The target is the crossover junction endodeoxyribonuclease of Sulfolobus islandicus rod-shaped virus 1.

Target sequence: MNIRQSGKYYEYKTLEILEKNGFKALRIPVSGTGKQALPDLIATKNNTIYPIEVKSTSKDVVTVRNFQIEKLFKFCEIFNFCECHPLVTVYYKKYKIVIVYELSQDVRTKEKIKFKYGINS

Starting minibinder sequence: MEKRTLEESLEELMELIGDPSDELREQFLEMFEEAEENKGKPFERAEFSVDDKKYSVIILSIDEEAAEKARKNIKGISLELE

Predicted starting complex, target first:
């Protein structure tokens, strides 16, 4: 299984969809040895920067752990010259939809977050 | 407390990435310059509630029909906090 290749595909698909919806977006490459806690994408719209963790699933739910959430909030500490709001994007394969969840500060104390979408939930 | 300039934030990002090309650095510079000066208007968001707290989502789709169905079925969007 090539997890890196599969994740890269949905990162590019999500980037494309963001741009169609008025965001400017760039993918953060994993070049060199820098395995820092960096977001998958950085996007901007208006006066706001959005660090993004990209997820995809063939199910109705995806689980995201605290360290994945915290890295986005910590990323925003770098960028205080304008607003910065973390996002988790979930590409729900069976529904052919991307839902963008805006993260609020209250989620930072949680160990896990399950992001859900379903027509018959 | 102290506010970083755009240039200071960009340099820190470049250092975290490690070995960025000049082209990539210029793309981020352009992105951040536009964001710093762009006074925008709110874009449309949907809201949902969990345990009396409100949360926000933006619905984007590959397929416009799927997006319209999701916008008409906000109750299908949720999260669970542990």
């Amino acid at each position: 299984m090539n997890i890196r290749q599969s994740g890269k595909y949905y990162e590019y698909k999500t980037l494309e969809i963001l741009e169609k919806n008025g965001f400017k977006a760039l993918r953060i490459p994993v070049s060199g040895t820098g395995k820092q806690a960096l977001p998958d994408l950085i996007a901007t719209k208006n006066n706001t920067i959005y660090p993004i963790e990209v997820k995809s699933t063939s199910k109705d739910v995806v689980t995201v752990r605290n360290f994945q959430i915290e890295k986005l909030f910590k990323f925003c500490e770098i960028f205080n010259f304008c607003e910065c709001h973390p996002l988790v994007t979930v590409y729900y394969k069976k529904y052919k939809i991307v839902i963008v969840y805006e993260l609020s500060q209250d989620v930072r104390t949680k160990e896990k977050i399950k992001f859900k979408y379903g027509i018959n939930s | 407390m102290e506010k970083r300039t755009l240039e200071e934030s960009l340099e820190e990002l470049m250092e975290l990435i490690g070995d960025p090309s000049d082209e990539l650095r210029e793309q981020f510079l352009e992105m951040f310059e536009e964001a710093e000066e762009n006074k925008g208007k709110p874009f449309e968001r949907a809201e949902f509630s969990v345990d009396d707290k409100k949360y926000s989502v933006i619905i984007l789709s590959i397929d416009e029909e799927a997006a319209e169905k999701a916008r008409k079925n906000i109750k299908g969007i949720s999260l669970e906090l542990e």

All structures here, and the effect of every edit, come from computational predictions rather than measurements.

## Variant 1: Q27Y/Y55T

Binder Gln27, in helix 2, rests against target Leu26, while binder Tyr55, in strand 2, hydrogen-bonds to target Asp106. The pair of edits is predicted to be neutral, so the starting design remains the parent. Tyr27 reaches target Lys24 as well as Leu26, and the shorter Thr55 trades Asp106 for target Tyr101. The gains and losses may offset each other.

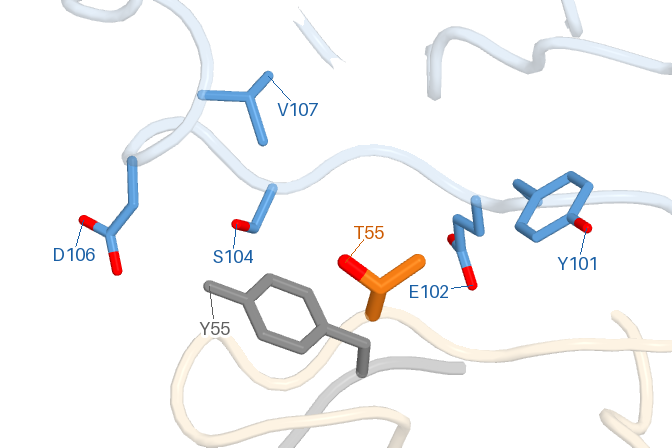
Y55T with target Tyr101, Glu102 and Asp106; the old side chain is gray, the new one orange and the target residues blue. Throughout, dashed lines are the polar contacts of just the one model drawn; only those that persist from model to model count as bonds in the text.

## Variant 2: L79I

In strand 3, binder Leu79 only grazes target Ile113, Lys114 and Phe115. Isoleucine makes no appreciable difference to the prediction and is not kept. It sits against target Tyr101 and Phe115, but exchanging hydrophobic side chains of equal size probably buries little extra surface.

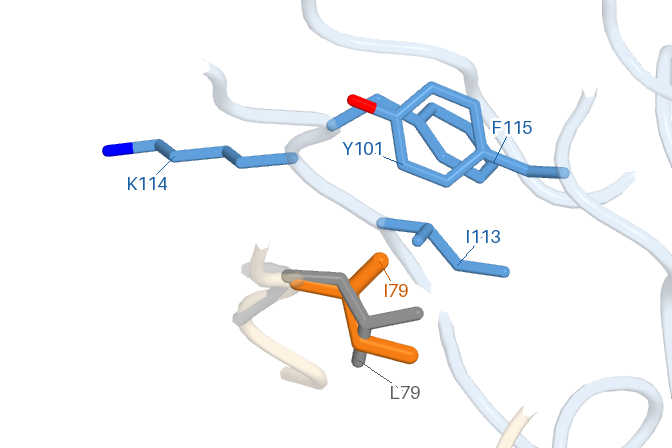
L79I beside target Tyr101, Ile113, Lys114 and Phe115.

## Variant 3: K3M/D19T/M31Y

In the binder's loops, Lys3 touches target Asn80 and Asp19 has no consistent partner. Binder Met31, in helix 2, lies across target strand residues Lys24, Ala25, Leu26, Ile42 and Thr44. The combination is predicted to be deleterious and is discarded.

Met3 keeps little contact with Asn80, and Thr19 meets target Ser31. Tyr31 hydrogen-bonds to the Ala25 backbone but no longer lies against Ile42, which binder Leu13 also loses. A rigid ring may fit this hydrophobic patch less well than flexible methionine, though the three edits cannot be separated.

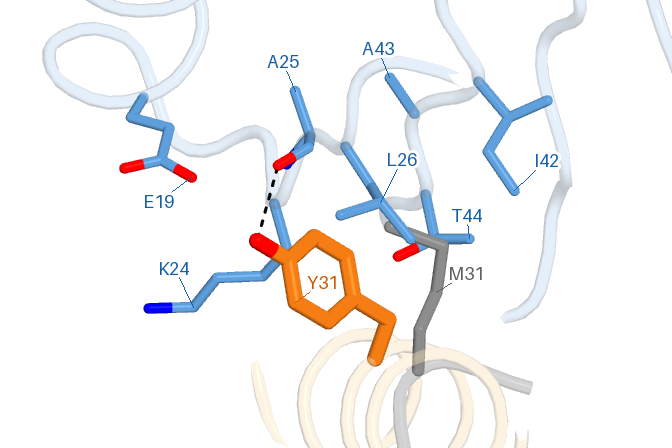
M31Y among target Lys24, Ala25, Leu26, Ile42 and Thr44.

## Variant 4: E2T/K3I/S61E

Binder Glu2 and Lys3 both contact target Asn80, the former through its backbone, and binder loop residue Ser61 touches target Ile97. The predicted effect is neutral, and the parent stands. Thr2 and Ile3 only brush Asn80, while Glu61 makes faint contact with target Ile17 and Asn21. The original loop contacts seem to contribute little.

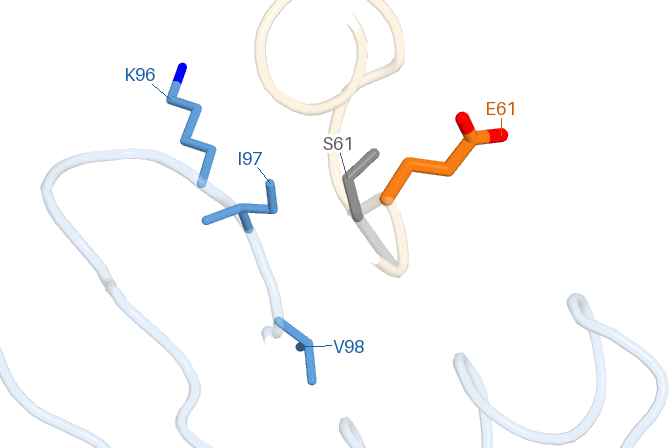
S61E with target Lys96, Ile97 and Val98.

## Variant 5: E30D

Glu30, on binder helix 2, is just within reach of target Lys24. Shortening it is predicted to be neutral, and the edit is dropped. Asp30 keeps the charge but has no regular target contact, suggesting that this marginal interaction is dispensable.

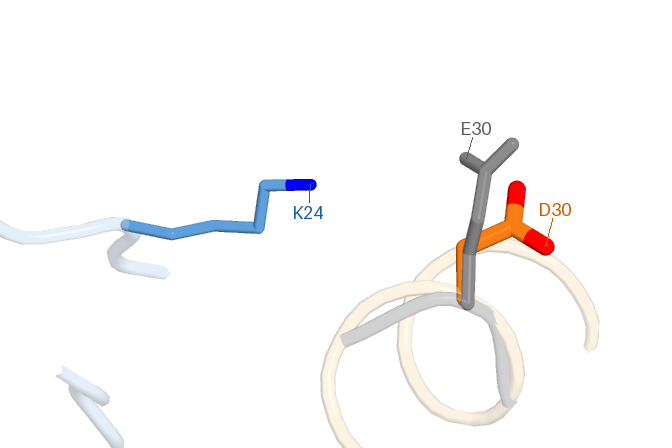
E30D and target Lys24.

## Variant 6: K3H/F43Q/I58Y

Binder Lys3 touches target Asn80, and binder loop residue Phe43 sits among target Phe23, Lys45 and Tyr50. Ile58, in binder strand 2, rests on target Val100 and pairs with its backbone. Together the edits are predicted to be neutral, and none is retained.

His3 largely lets go of Asn80. Gln43 stays on Phe23 and hydrogen-bonds to Lys45, while Tyr58 adds a hydrogen bond to target Glu102. The backbone pairing survives, which may explain why the larger ring is tolerated.

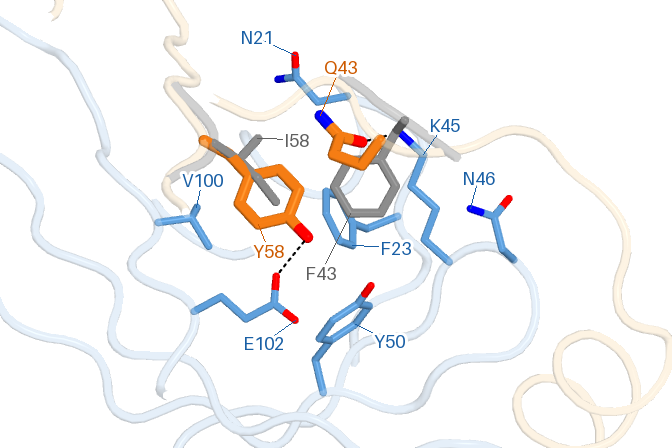
I58Y and F43Q with target Phe23, Lys45, Tyr50, Val100 and Glu102.

## Variant 7: S56R

Binder Ser56, in strand 2, hydrogen-bonds to target Glu102 through both backbone and side chain. Arginine leaves the prediction about level, so serine stays. Arg56 preserves the backbone bond and forms a salt bridge with Glu102. Replacing one polar interaction with another may gain little, since charged groups must shed water to pair.

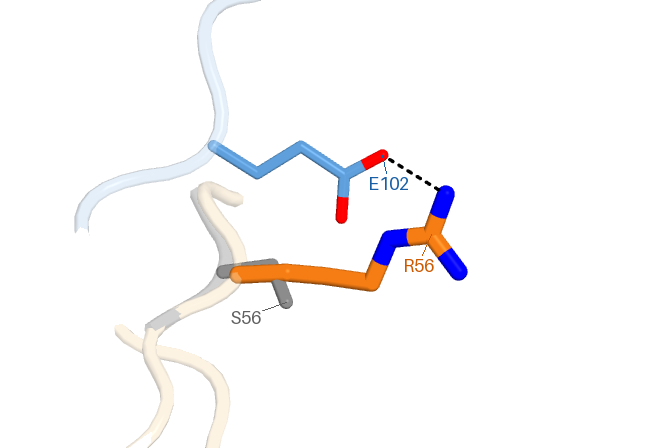
S56R next to target Glu102.

## Variant 8: N73Y/L81K

Binder loop residue Asn73 skims target Tyr117, Gly118 and Ile119, and Leu81, in binder strand 3, leans on target Lys110 and Ile113. This variant is predicted to be neutral and is set aside. Tyr73 remains peripheral. Lys81 loses Ile113 and brings a positive charge near Lys110, a repulsion perhaps softened by water near the chain's end.

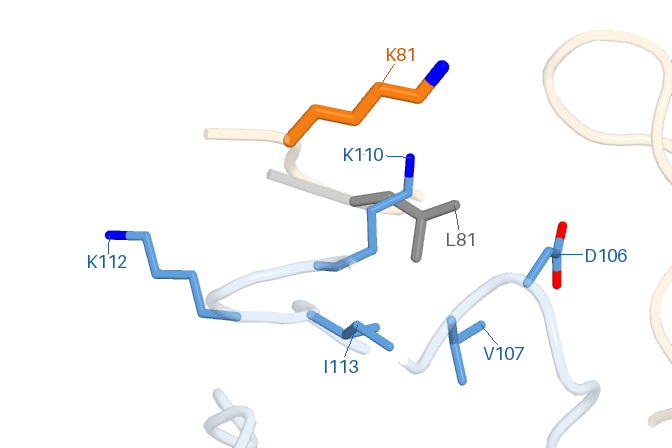
L81K with target Lys110, Lys112 and Ile113.

## Variant 9: I62S/G76Y

Both positions lie in binder loops. Ile62 contacts target Ile17, Tyr91 and Lys96, and Gly76 shares a backbone hydrogen bond with target Gly118. The net predicted effect is negligible, leaving the parent in place.

Ser62 gives up those contacts, and its backbone bonds to target Lys20. Tyr76 keeps the Gly118 bond, spreads over target Tyr117 through Asn120 and hydrogen-bonds to Asn120. Surface gained at one site may balance that lost at the other.

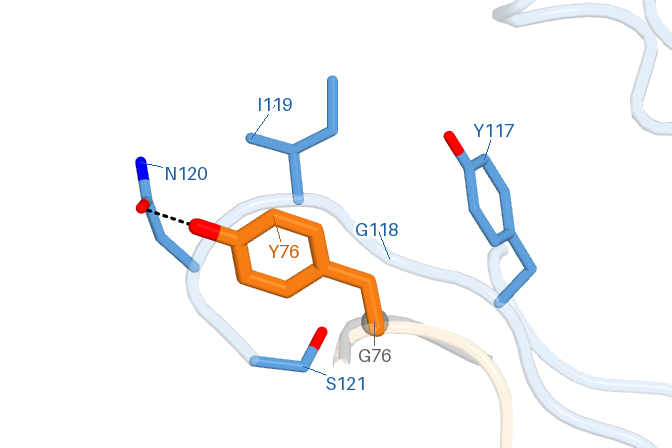
G76Y alongside target Tyr117, Gly118, Ile119 and Asn120.

## Variant 10: E36N/A70L

Glu36, in binder helix 2, touches target Phe81 and bonds through its backbone to target Asn47. Ala70, in binder helix 3, touches target Tyr117. The edits are predicted to be neutral and are not carried forward. Asn36 preserves both interactions, so the charge appears unnecessary for them. Leu70 adds target Ile97 and Ile99, but the extra hydrophobic contact brings this variant no evident advantage.

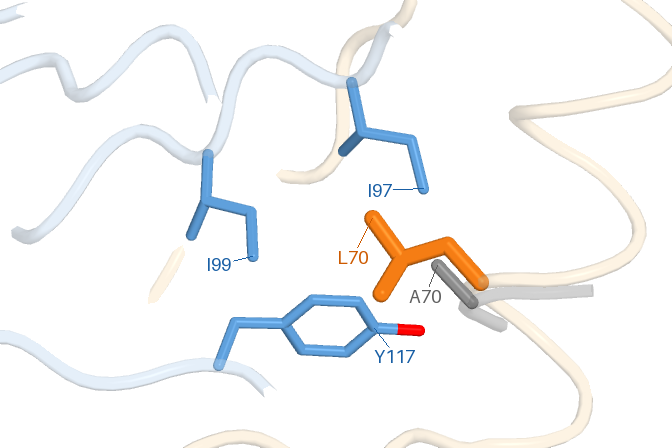
A70L with target Ile97, Ile99 and Tyr117.

## Variant 11: R4F

In the binder's N-terminal loop, the Arg4 backbone hydrogen-bonds to target Asn80. Phenylalanine has a neutral predicted effect, and the parent is unchanged. Phe4 keeps that bond and lies against target Ile78, while binder Ser9 loses its packing there. One contact may simply substitute for another.

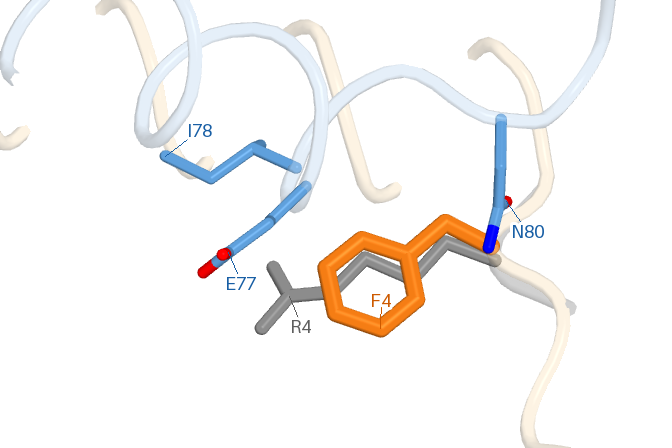
R4F near target Glu77, Ile78 and Asn80.

## Variant 12: A66L

Binder Ala66, in helix 3, makes only glancing contact with target Tyr95, Lys96 and Ile97. Leucine is predicted to be slightly beneficial, and this variant becomes the parent.

Leu66 is still only lightly in touch with the same residues, so its own contacts do not explain the gain. Nearby, binder Ala70 switches from target Tyr117 to Ile97, and binder Asn73 gains a hydrogen bond to Tyr117. The larger side chain may adjust how helix 3 sits.

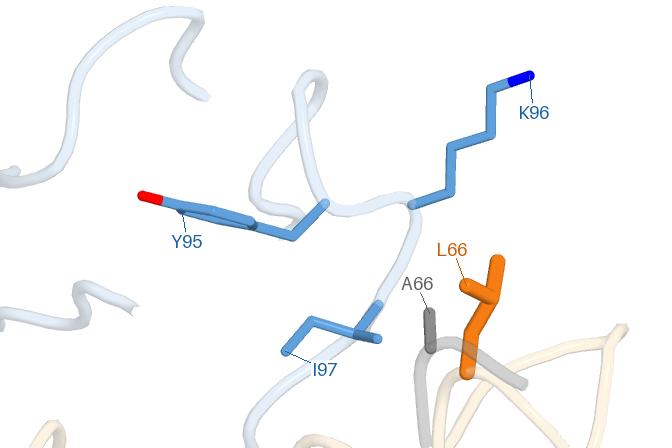
A66L with target Tyr95, Lys96 and Ile97.

## Variant 13: I58L/G76K

Binder Ile58 rests on target Val100 and pairs with its backbone, and binder Gly76 pairs with the backbone of target Gly118. Against the new parent, the predicted effect is neutral, and neither edit is kept. Leu58 adds target Phe23, and Lys76 extends along target Tyr117 to Ile119. Both backbone bonds persist, as they do with tyrosine at either position, and probably matter more than side-chain identity.

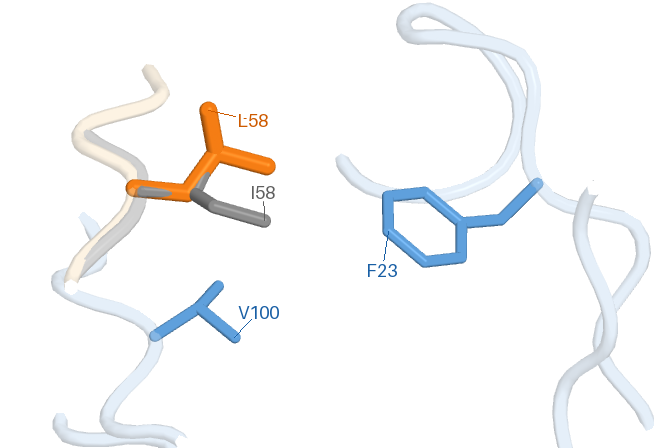
I58L beside target Phe23 and Val100.

## Variant 14: Q27M/E80D

Binder Gln27 touches target Leu26. In binder strand 3, Glu80 pairs with the backbone of target Lys114 and forms a salt bridge with target Lys116. The prediction hardly moves, so the parent stays. Met27 and Asp80 reproduce these contacts, the flexible lysine presumably accommodating a shorter acid.

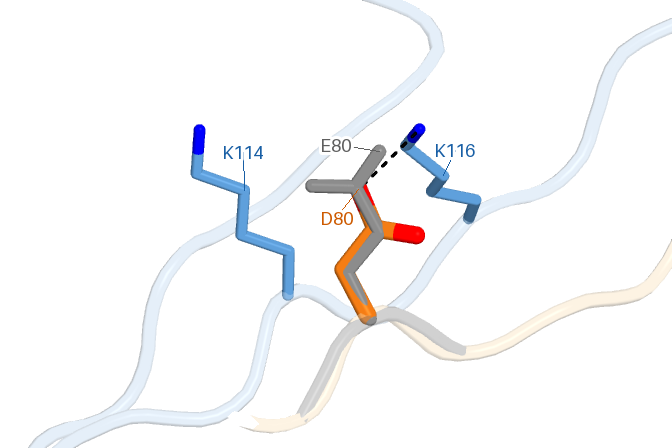
E80D with target Lys114 and Lys116.

## Variant 15: N38S

Asn38, in the loop after binder helix 2, sits against target Asn46. Serine is predicted to be neutral and is not adopted. Ser38 hydrogen-bonds to the Asn46 backbone and also touches target Asn47. Either small polar residue seems to suit this polar turn of the target.

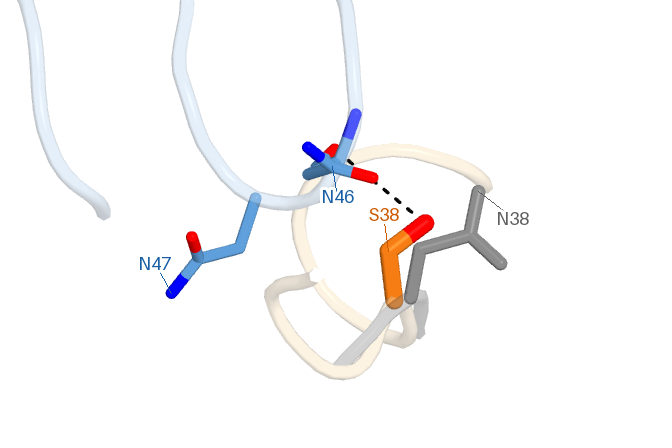
N38S next to target Asn46 and Asn47.

## Variant 16: L81I

Near the binder's C-terminus, Leu81 contacts target Lys110 and Ile113. The predicted effect is again neutral, and leucine remains. Ile81 has the same partners, suggesting that this site is indifferent to where the side chain branches.

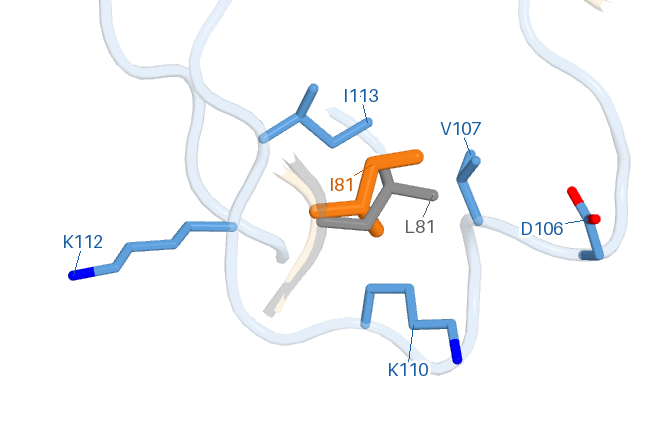
L81I with target Lys110, Lys112 and Ile113.

## Variant 17: G40L/S56N/V57Y

Binder loop residue Gly40 brushes target Asn46. In binder strand 2, Ser56 pairs with the backbone of target Glu102, and Val57 touches target Ile99, Val100 and Tyr101. The predicted effect is slightly positive, and all three edits join A66L in the parent.

Leu40 has no lasting target contact. Asn56 keeps the backbone pairing and supplies a side-chain hydrogen bond to Glu102 that serine lacks in the preceding parent. Tyr57 rests on Ile99 alone, while binder Ile59 gains target Ile97 and Ile99. A better fit along the strand is plausible, but no single edit can be credited.

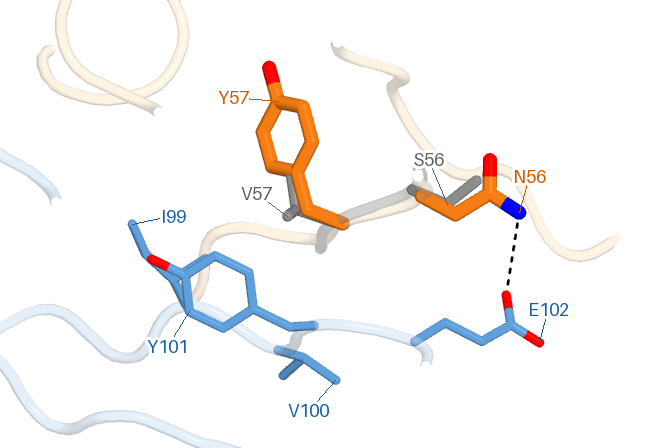
S56N and V57Y along target Ile99, Val100, Tyr101 and Glu102.

## Variant 18: A35V/F43R/I77L

Ala35, in binder helix 2, touches target Thr44 and bonds through its backbone to target Asn47. Binder Phe43 contacts target Phe23 and Lys45, and Ile77, in binder strand 3, meets target Tyr117. The set is predicted to be neutral and goes no further.

Val35 reaches more of the target, including Ile49 and Cys82, but loses its backbone bond. Arg43 turns to target Tyr50 and forms a salt bridge with target Glu102, and Leu77 adds target Ile99 and Tyr101. Losses, including the salt bridge from binder Glu34 to target Lys24, may cancel these gains.

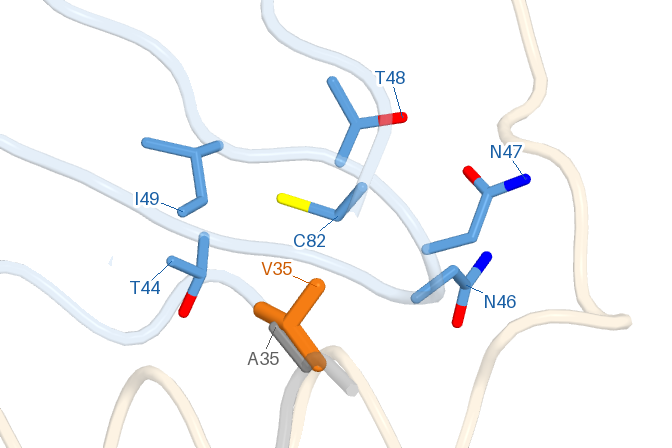
A35V among target Thr44, Asn47, Thr48, Ile49 and Cys82.

## Variant 19: L40G/I62E

Binder Leu40, which has no regular target partner, returns to glycine. In this parent, binder Ile62 lies against target helix residues Glu16 and Ile17, with a backbone hydrogen bond to target Lys20. The pair is predicted to be beneficial and gives the new parent.

Gly40 once more skims target Asn46. Glu62 stays against Ile17 and forms a salt bridge with target Lys13, although it also lies near the like-charged Glu16. Glutamate may suit this mixed surface by offering both a short nonpolar stem and a charge. Restored loop flexibility at position 40 could also contribute, and neither edit is tested alone.

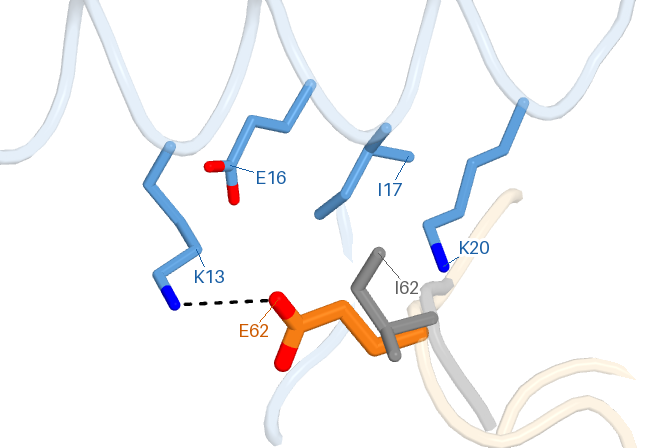
I62E with target Lys13, Glu16, Ile17 and Lys20.

## The resulting design

Variant 19 is the best design overall. It carries S56N/V57Y/I62E/A66L relative to the start, the combined predicted effect is strongly positive, and its interface is modelled with confidence.

Final sequence: MEKRTLEESLEELMELIGDPSDELREQFLEMFEEAEENKGKPFERAEFSVDDKKYNYIILSEDEELAEKARKNIKGISLELE

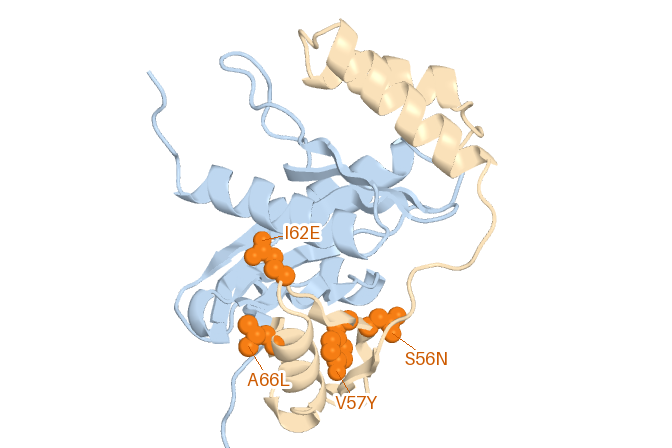
The final complex, with the target pale blue, the binder pale orange and the S56N/V57Y/I62E/A66L side chains as orange spheres.

## What the target wants from a binder

The predictions favor a hydrophobic helical face combined with backbone pairing along the target's strands. Binder Leu6, Leu13, Phe28, Met31 and Phe32 cover a patch formed by target Leu26, Ile42, Ile49, Phe75, Phe79 and Phe81. Of these binder positions only 31 is varied, so the case for nonpolar residues at the others rests on modelled contacts.

Binder positions 56, 58 and 60 pair with target Glu102, Val100 and Val98, while 76, 78, 80 and 82 pair along target Gly118 to Glu111. Where tested, these backbone bonds survive side-chain changes. Between them, hydrophobic or aromatic residues at binder 57, 59, 77 and 79 cover target Ile97, Ile99, Tyr101, Ile113 and Phe115.

Around this core, the favored design has leucine at 66, the only gain traced to a single edit. It also has asparagine at 56 with tyrosine at 57, and glutamate at 62, facing target Lys13, with glycine at 40. Acidic residues at binder 34 and 80 complement target Lys24 and Lys116.

Extra contacts or salt bridges alone often leave the prediction unchanged, as do the N-terminal edits in most variants. The combination to avoid is K3M/D19T/M31Y, and the cautious reading is to keep a flexible hydrophobic side chain at binder 31 that preserves the packing around target Ile42.